Minibinder design against a Sphingomonadales general stress protein

Target, general stress protein (possibly one domain of it): MFMTDTEALKHKFWKALDDSPFVFLQQDSEPGTAVPMTAQLDKDANHAIWFFGRRSSALARGGAVTATFAGKGHEMFARFSGVLSEEPSRERLDQFWGKPVEAWYPQGKQDPELILLRMDLGQAEIWNSDLGFLDTARMLFGFDMLDEAKQEHTETML

Starting binder: SKEEYEFYQTLRLIINQLFYSGDWDEEYMKELFSNKEILEGMLKMLETSIKQFKENGDPIGYNTAKEVYEKVKKFRQ

Structure prediction before any mutation:
């Protein structure tokens, strides 16, 4: 079995995201306003990720978004684009529904504030870099780490 | 500006890397947080993330960020 370096990196990305599914999500119309969100994943649907949220939030309006991600073990960073919209499938909502969500949405799956957002994925930039915790303090006061991360940069469609 | 955006995104990658993974080396964290300015900065960034998870309606992220906050807060002592 032959797997390209790009295909191997994409497999590593999905595993890393599954292990720690937290991203910062930005609406591209409002740069600099990225917020943290928890991705819901389906391993059989490799072109989309989902988010629970409040219908009243800015994210619920949808549109072009950019996600940034750093995986466990400090070995992977990614920035990837997509389009955010309301997920129409009740089966998807049922699939991801659980106690943490139930606790916050007292009217259940019919709660008027509940929305399940789908991000249809586009291009990704993936860095396979070990930044270490001591380098974290340095990056808080400078930009030198960005050049090192770019050396292992791969652009691909997800 | 583009430079400001890229700087801000780099900080968020670092935060993601350290705190939202939930898996970190305590000896490394002792060394890092021996600097009080770094410790207080990280606690403030975590407070912001907790607020944002709550406002945007993400209970899983909220619970995880609170757990990380409490772990980091122990280094104040």
């Amino acid at each position: 079995m032959f797997m390209t370096d790009t295909e191997a990196l994409k497999h590593k990305f999905w595993k890393a995201l599954d292990d720690s599914p937290f991203v910062f999500l930005q609406q591209d119309s409002e740069p600099g306003t990225a917020v943290p969100m928890t991705a819901q994943l389906d391993k059989d649907a490799n072109h989309a990720i989902w988010f629970f949220g409040r219908r009243s939030s800015a994210l619920a309006r949808g549109g072009a978004v950019t996600a940034t991600f750093a995986g466990k073990g400090h070995e992977m960073f990614a920035r990837f684009s997509g389009v955010l919209s309301e997920e129409p499938s009740r089966e998807r909502l049922d699939q991801f529904w659980g106690k943490p969500v139930e606790a916050w949405y007292p009217q259940g799956k019919q709660d008027p504030e509940l929305i399940l957002l789908r991000m249809d994925l586009g291009q990704a930039e993936i860095w396979n870099s070990d930044l270490g915790f001591l380098d974290t303090a340095r990056m808080l006061f400078g930009f030198d780490m960005l050049d090192e991360a770019k050396q292992e940069h791969t652009e691909t469609m997800l | 500006s583009k430079e400001e955006y890229e700087f801000y995104q780099t900080l968020r990658l670092i935060i993601n890397q350290l705190f939202y993974s939930g898996d970190w080396d305590e000896e490394y964290m002792k060394e890092l947080f021996s600097n009080k300015e770094i410790l207080e900065g990280m606690l403030k960034m975590l407070e912001t993330s907790i607020k944002q998870f709550k406002e945007n309606g993400d209970p899983i992220g909220y619970n995880t960020a609170k757990e990380v906050y409490e772990k980091v807060k122990k280094f104040r002592q």

All structures and binding outcomes here were computed, not measured.

Step 1. The binder swaps L18D, Y20Q, Y28W and P59N made the modelled interaction much weaker than the starting design's. No reliable placement emerged. L18 had lain against target F133 and T136, Y20 against target F22, and P59 against target P100, V101 and W104. Polar replacements probably suited these largely nonpolar surfaces poorly.

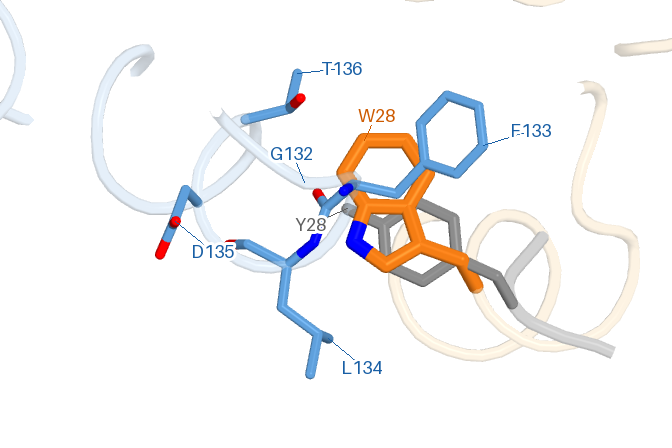
Y28W laid onto the earlier pose near target F133 and L134, with the old side chain gray, the new one orange and target residues blue. Here and below, any dashes link polar atoms that lie close in one sampled model; the text follows the consensus of the predictions, so the two can differ.

Step 2. With Q17K, D25N, F53L and P59K, predicted affinity was far lower. The binder could not be placed with confidence. Q17 had touched target H74, F53 had covered target P36 and M37, and D25 had lacked a steady partner. Lysine at 59 may have fitted badly where proline met target W104.

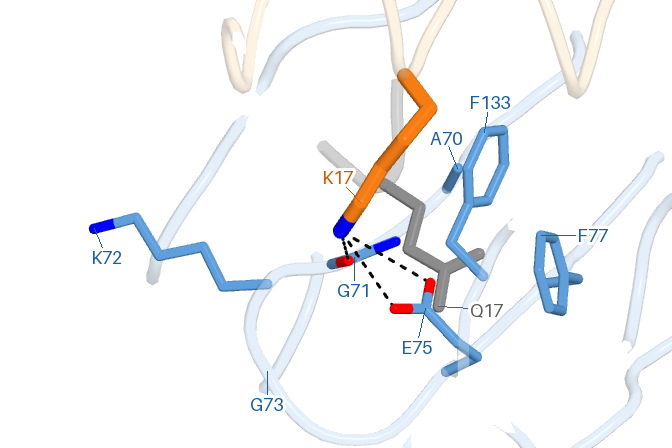
Q17K near target A70, G71, E75 and F77.

Step 3. E6Q, Q17A, Q52H and K54N came out behind in the prediction. Position 6 stayed free, while A17 still met target H74, H52 target V35 and P36, and N54 target R54 and W104. The binder shifted, trading some contacts elsewhere, but no clear cause emerged.

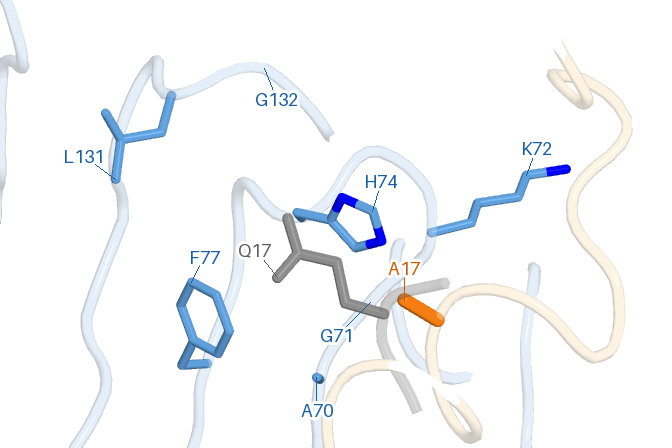
Q17A near target A70, H74 and F77.

Step 4. The modelled interaction got stronger with T10S, N16L, S49T and G57K, and this became the running best. In a shifted pose, S10 on helix 1 hydrogen-bonded to the backbone of target A137 and F141, where threonine had made no lasting contact. L16 met target F22 instead of F24 and A70, and T49 only grazed target P36. Loop residue K57 lay along target R54, W104 and Y105 and bonded to the W104 backbone. Lysine's long carbon chain can cover aromatic rings as glycine cannot, though no swap was isolated.

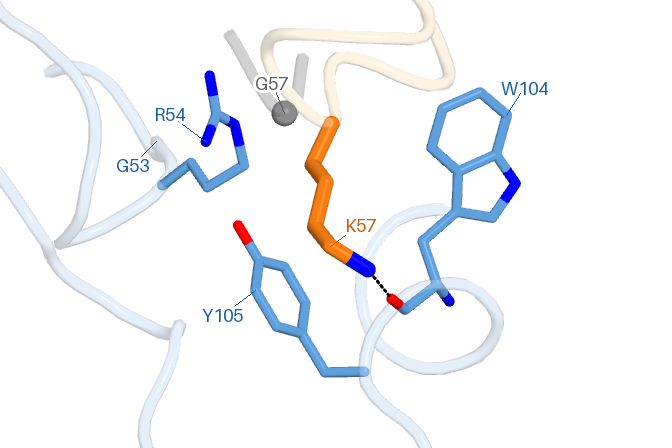
G57K beside target R54, W104 and Y105.

Step 5. E3A, R12D, L13I and G61N fell far behind the running best in the prediction. No dependable pose was found. On helix 1, R12 had rested on target F24 and P36, and L13 on target F22, V23, F24 and F69, while E3 and G61 had made little or no contact. A short, charged aspartate seemed a poor substitute for arginine's long chain here.

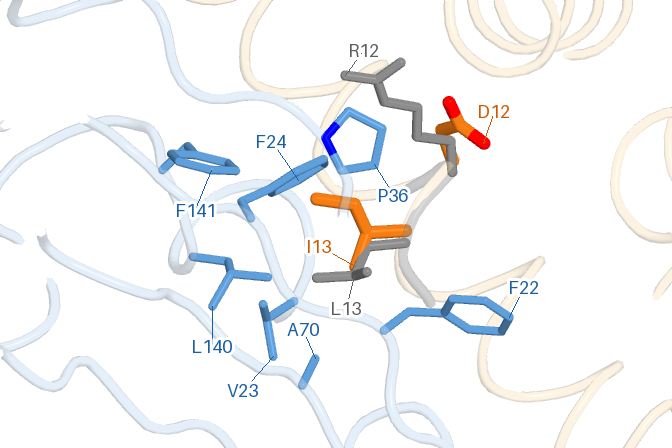
L13I and R12D laid onto the earlier pose near target F22, F24 and P36.

Step 6. Predicted affinity dropped sharply with F7W, R12W, L16Y and T64V. W7 lost phenylalanine's contacts with target L134, A137 and R138, and V64 hardly reached target F22. W12 and Y16 kept the old partners, but S10 lost its bond to target A137. The larger rings may have unseated helix 1.

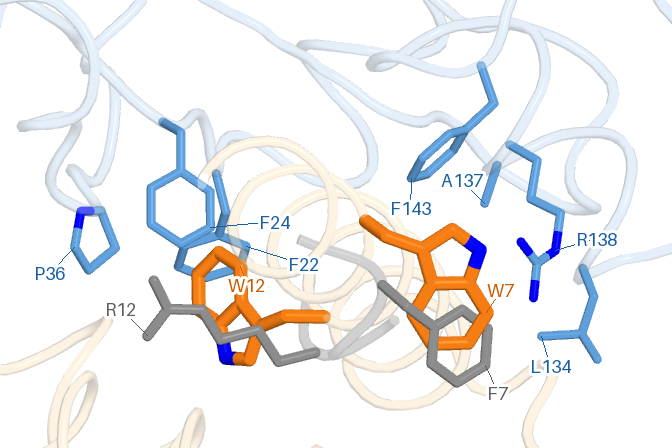
F7W and R12W near target F24, P36, L134 and A137.

Step 7. I14V, D23A, Y28H and P59R gave a much weaker modelled interaction. The pose was uncertain. I14 had sat against target F133, T136 and A137, and Y28 against F133, while D23 had been free. Shortening I14 or putting a charge in P59's nonpolar site could have contributed.

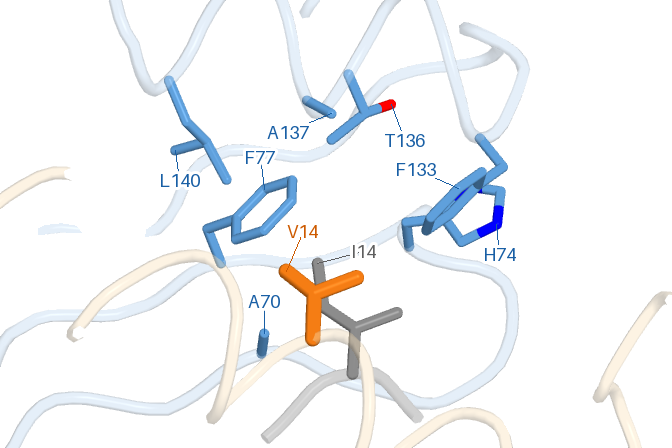
I14V near target F133, T136 and A137.

Step 8. After I14H, I15V, Y28I and L32K, predicted affinity was far lower. The binder moved, and H14 turned to target H74 and F77, hydrogen-bonding to H74. Positions 14, 15, 28 and 32 all let go of target F133. The new polar bond apparently could not make up for that lost hydrophobic cover.

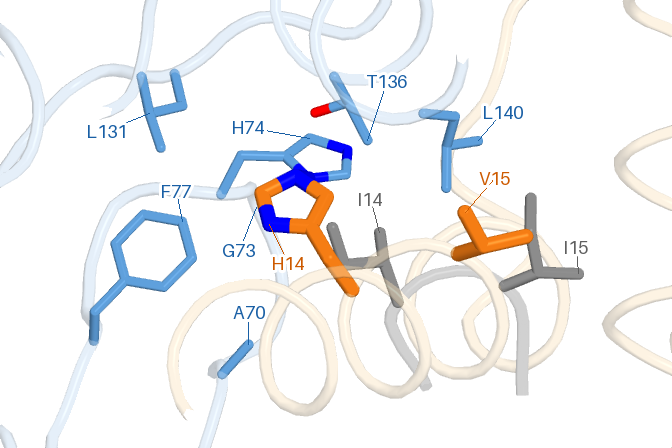
I14H and I15V near target H74, F77 and L140.

Step 9. Y20A alone came out ahead in the prediction and became the running best. Tyrosine had lain against target S20, P21 and F22, whereas alanine settled by the target loop at G71 and K72. As the pose shifted, binder S10 bonded to the target L140 backbone and L13 reached target T68, although F7 left target L134 and A137. Removing the ring probably let helix 1 seat more favorably.

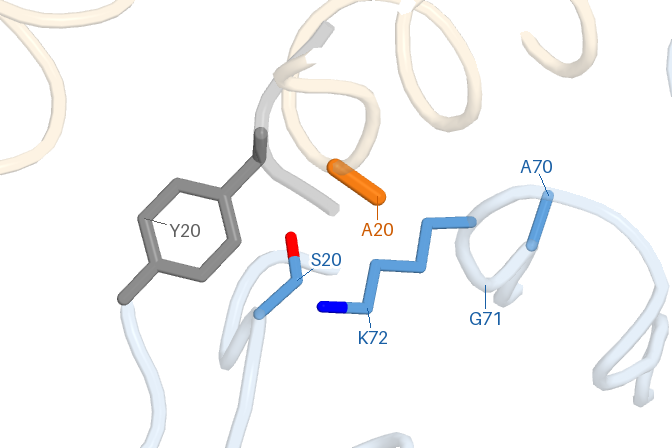
Y20A near target G71 and K72, with the old binder laid onto the new pose.

Step 10. The single swap A20P made the modelled interaction much weaker. Position 20 lost target G71 and K72, the pose changed, and S10's bond to target L140 disappeared. Proline cannot donate a backbone hydrogen bond and probably distorted the end of helix 1.

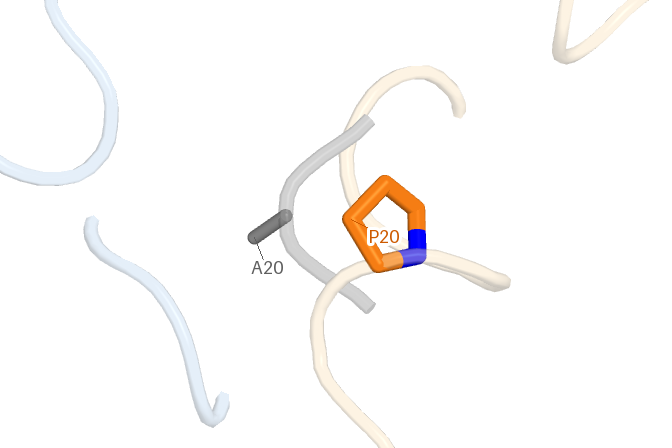
A20P with the old binder laid onto the new pose and no target residue close enough to draw.

Step 11. F53R, K57F, P59G and T64D left the design far behind in the prediction. It had no trustworthy placement. The original residues had covered target P36 and M37 (F53), W104 and Y105 (K57), P100, V101 and W104 (P59), and F22 (T64). Charges beside nonpolar surfaces and a flexible glycine opening helix 4 were plausible liabilities.

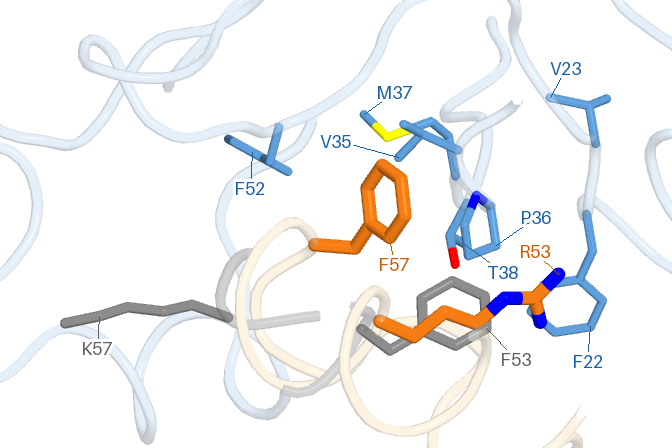
F53R and K57F laid onto the earlier pose near target P36, M37 and T38.

Step 12. With L11Y, Q17E, L18M and F53L, predicted affinity was about unchanged, so the running best stayed. Y11 newly reached target F141, and E17 hydrogen-bonded to target H74 while leaving A70 and F133. M18 lost target F133, and L53 kept target P36 but not M37. Gains and losses may have cancelled.

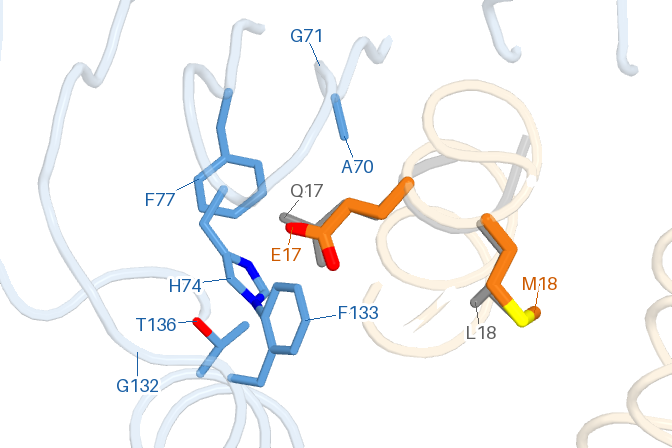
Q17E and L18M near target H74, F77 and F133.

Step 13. The modelled interaction weakened greatly with Q17L, T49I, F53V and P59V. L17 touched target A70, H74 and F77, and I49 added target F24. However, V53 lost target M37 and V59 lost target V101. Even a nonpolar replacement for P59 thus accompanied a large drop, suggesting that proline's shape mattered, though it was never swapped alone.

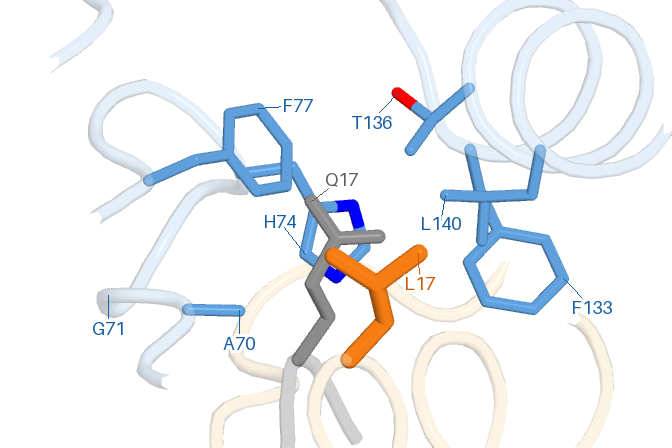
Q17L near target A70, H74 and F77.

Step 14. F7L, I15W, I60V and Y62W brought predicted affinity far down. Position 7 stayed free, and on helix 4, V60 still met target F22, T38 and P100 and W62 target W104. W15 lost isoleucine's contact with target F24, and S10 came off target L140. Tryptophan's bulk may have disturbed helix 1.

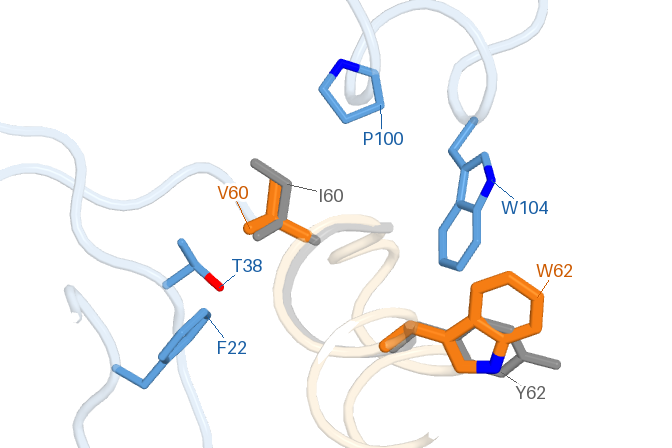
I60V and Y62W near target F22, T38, P100 and W104.

Step 15. E6R, Q17K, F19M and Y28E raised predicted affinity, giving a new running best. Previously free, position 6 now hydrogen-bonded to the target L140 backbone. K17 left target F133, kept A70 and F77, and bonded to the backbone of target G71, G73 and E75. M19 retained target F22, while E28 gave up target F133 and A137 but kept L134. Lysine's ammonium group suits a loop rich in carbonyl oxygens, yet Q17K had also been part of step 2, so context probably mattered.

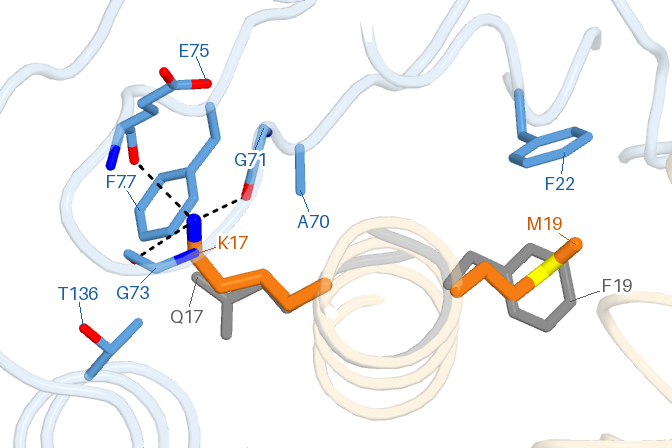
Q17K and F19M near target F22, G71, G73 and E75.

Step 16. S10G, I14M, K17L and A20S came out roughly level in the prediction and were not kept. G10 lost serine's bond to target L140, M14 also left L140, and S20 touched target G71 instead of K72. L17 kept target A70 and F77 without the loop bonds, while K57 gained a bond to target W104. The contacts did not explain the tie, but lysine at 17 appeared dispensable.

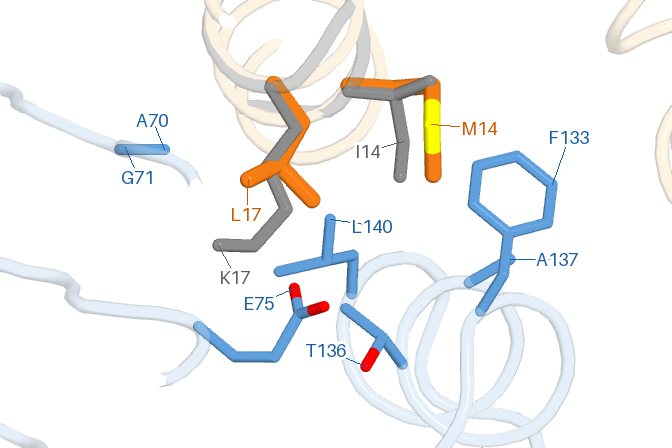
K17L and I14M near target A70, F133, A137 and L140.

Step 17. With S10V, K17N, A20Y and T64L, the modelled interaction got weaker. V10 still touched target L140 and F141 but lost the hydrogen bond, and N17 abandoned target A70, F77 and the loop for F133. L64 kept target F22. Y20 met target D19, S20 and K72, while binder I14 lost target A137 and L140. As step 9 had suggested, the ring may have hindered helix 1 from settling.

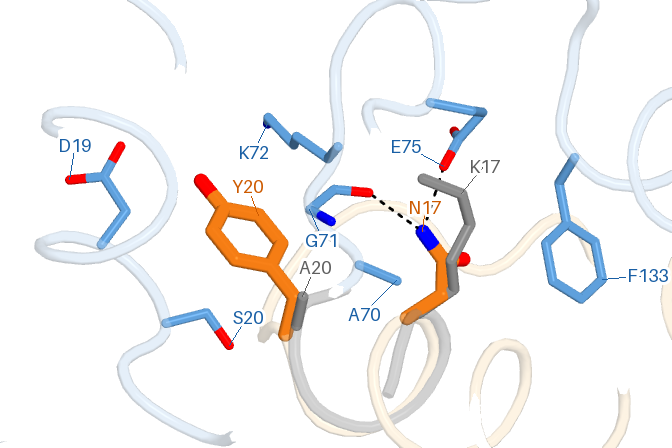
K17N and A20Y near target D19, S20, K72 and F133.

Step 18. M19N on its own put the design far behind in the prediction. Methionine had rested on target F22, whereas asparagine only brushed F22 and S20. Binder R6 also lost its bond to target L140, and L16 left target T68. Since phenylalanine had also reached F22, position 19 seemed to need a sizeable nonpolar side chain.

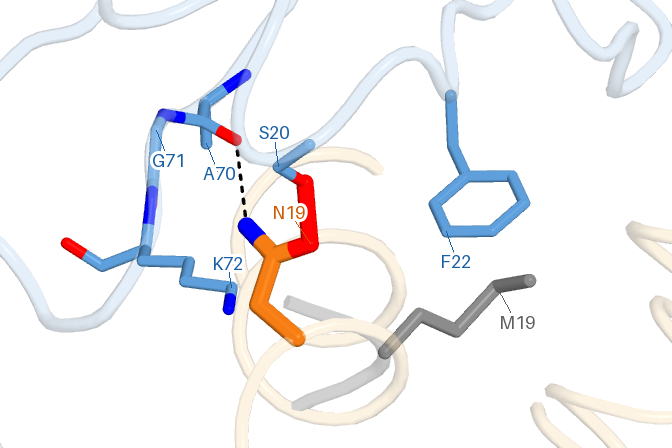
M19N near target S20 and F22.

The best design overall came from step 15. It carried T10S, N16L, S49T, G57K, Y20A, E6R, Q17K, F19M and Y28E, and its predicted affinity was far higher than the start's, with a confidently modelled interface.

Final binder: SKEEYRFYQSLRLIILKLMASGDWDEEEMKELFSNKEILEGMLKMLETTIKQFKENKDPIGYNTAKEVYEKVKKFRQ

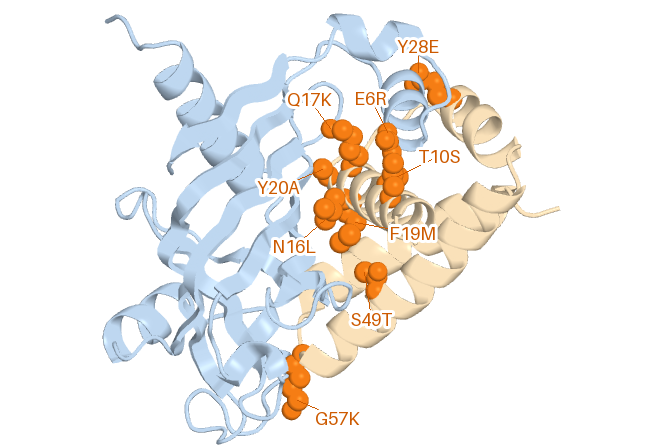
The final complex, with the target pale blue, the binder pale orange and side chains that differ from the start as orange spheres.

The predictions favored a binder whose helix 1 covered the target's nonpolar surfaces: L16 and M19 against target F22, R12 and I15 against F24, and L13 and I14 against L140, with I14 and L32 also on target F133. Polar groups fitted where they could reach backbone, as R6 and S10 did at target L140 and K17 at the G71 to E75 loop. Further along, the favored design kept F53 on target P36 and M37, D58 bonded to target T38, and K57 and P59 against target W104.

Single swaps gave the clearest guidance, favoring alanine over tyrosine or proline at binder position 20 and methionine over asparagine at 19. Less certainly, because those swaps came in groups, the predictions favored keeping P59 and avoiding tryptophans on helix 1, short charged residues at 12 and 18, and the loss of hydrophobic cover over target F133.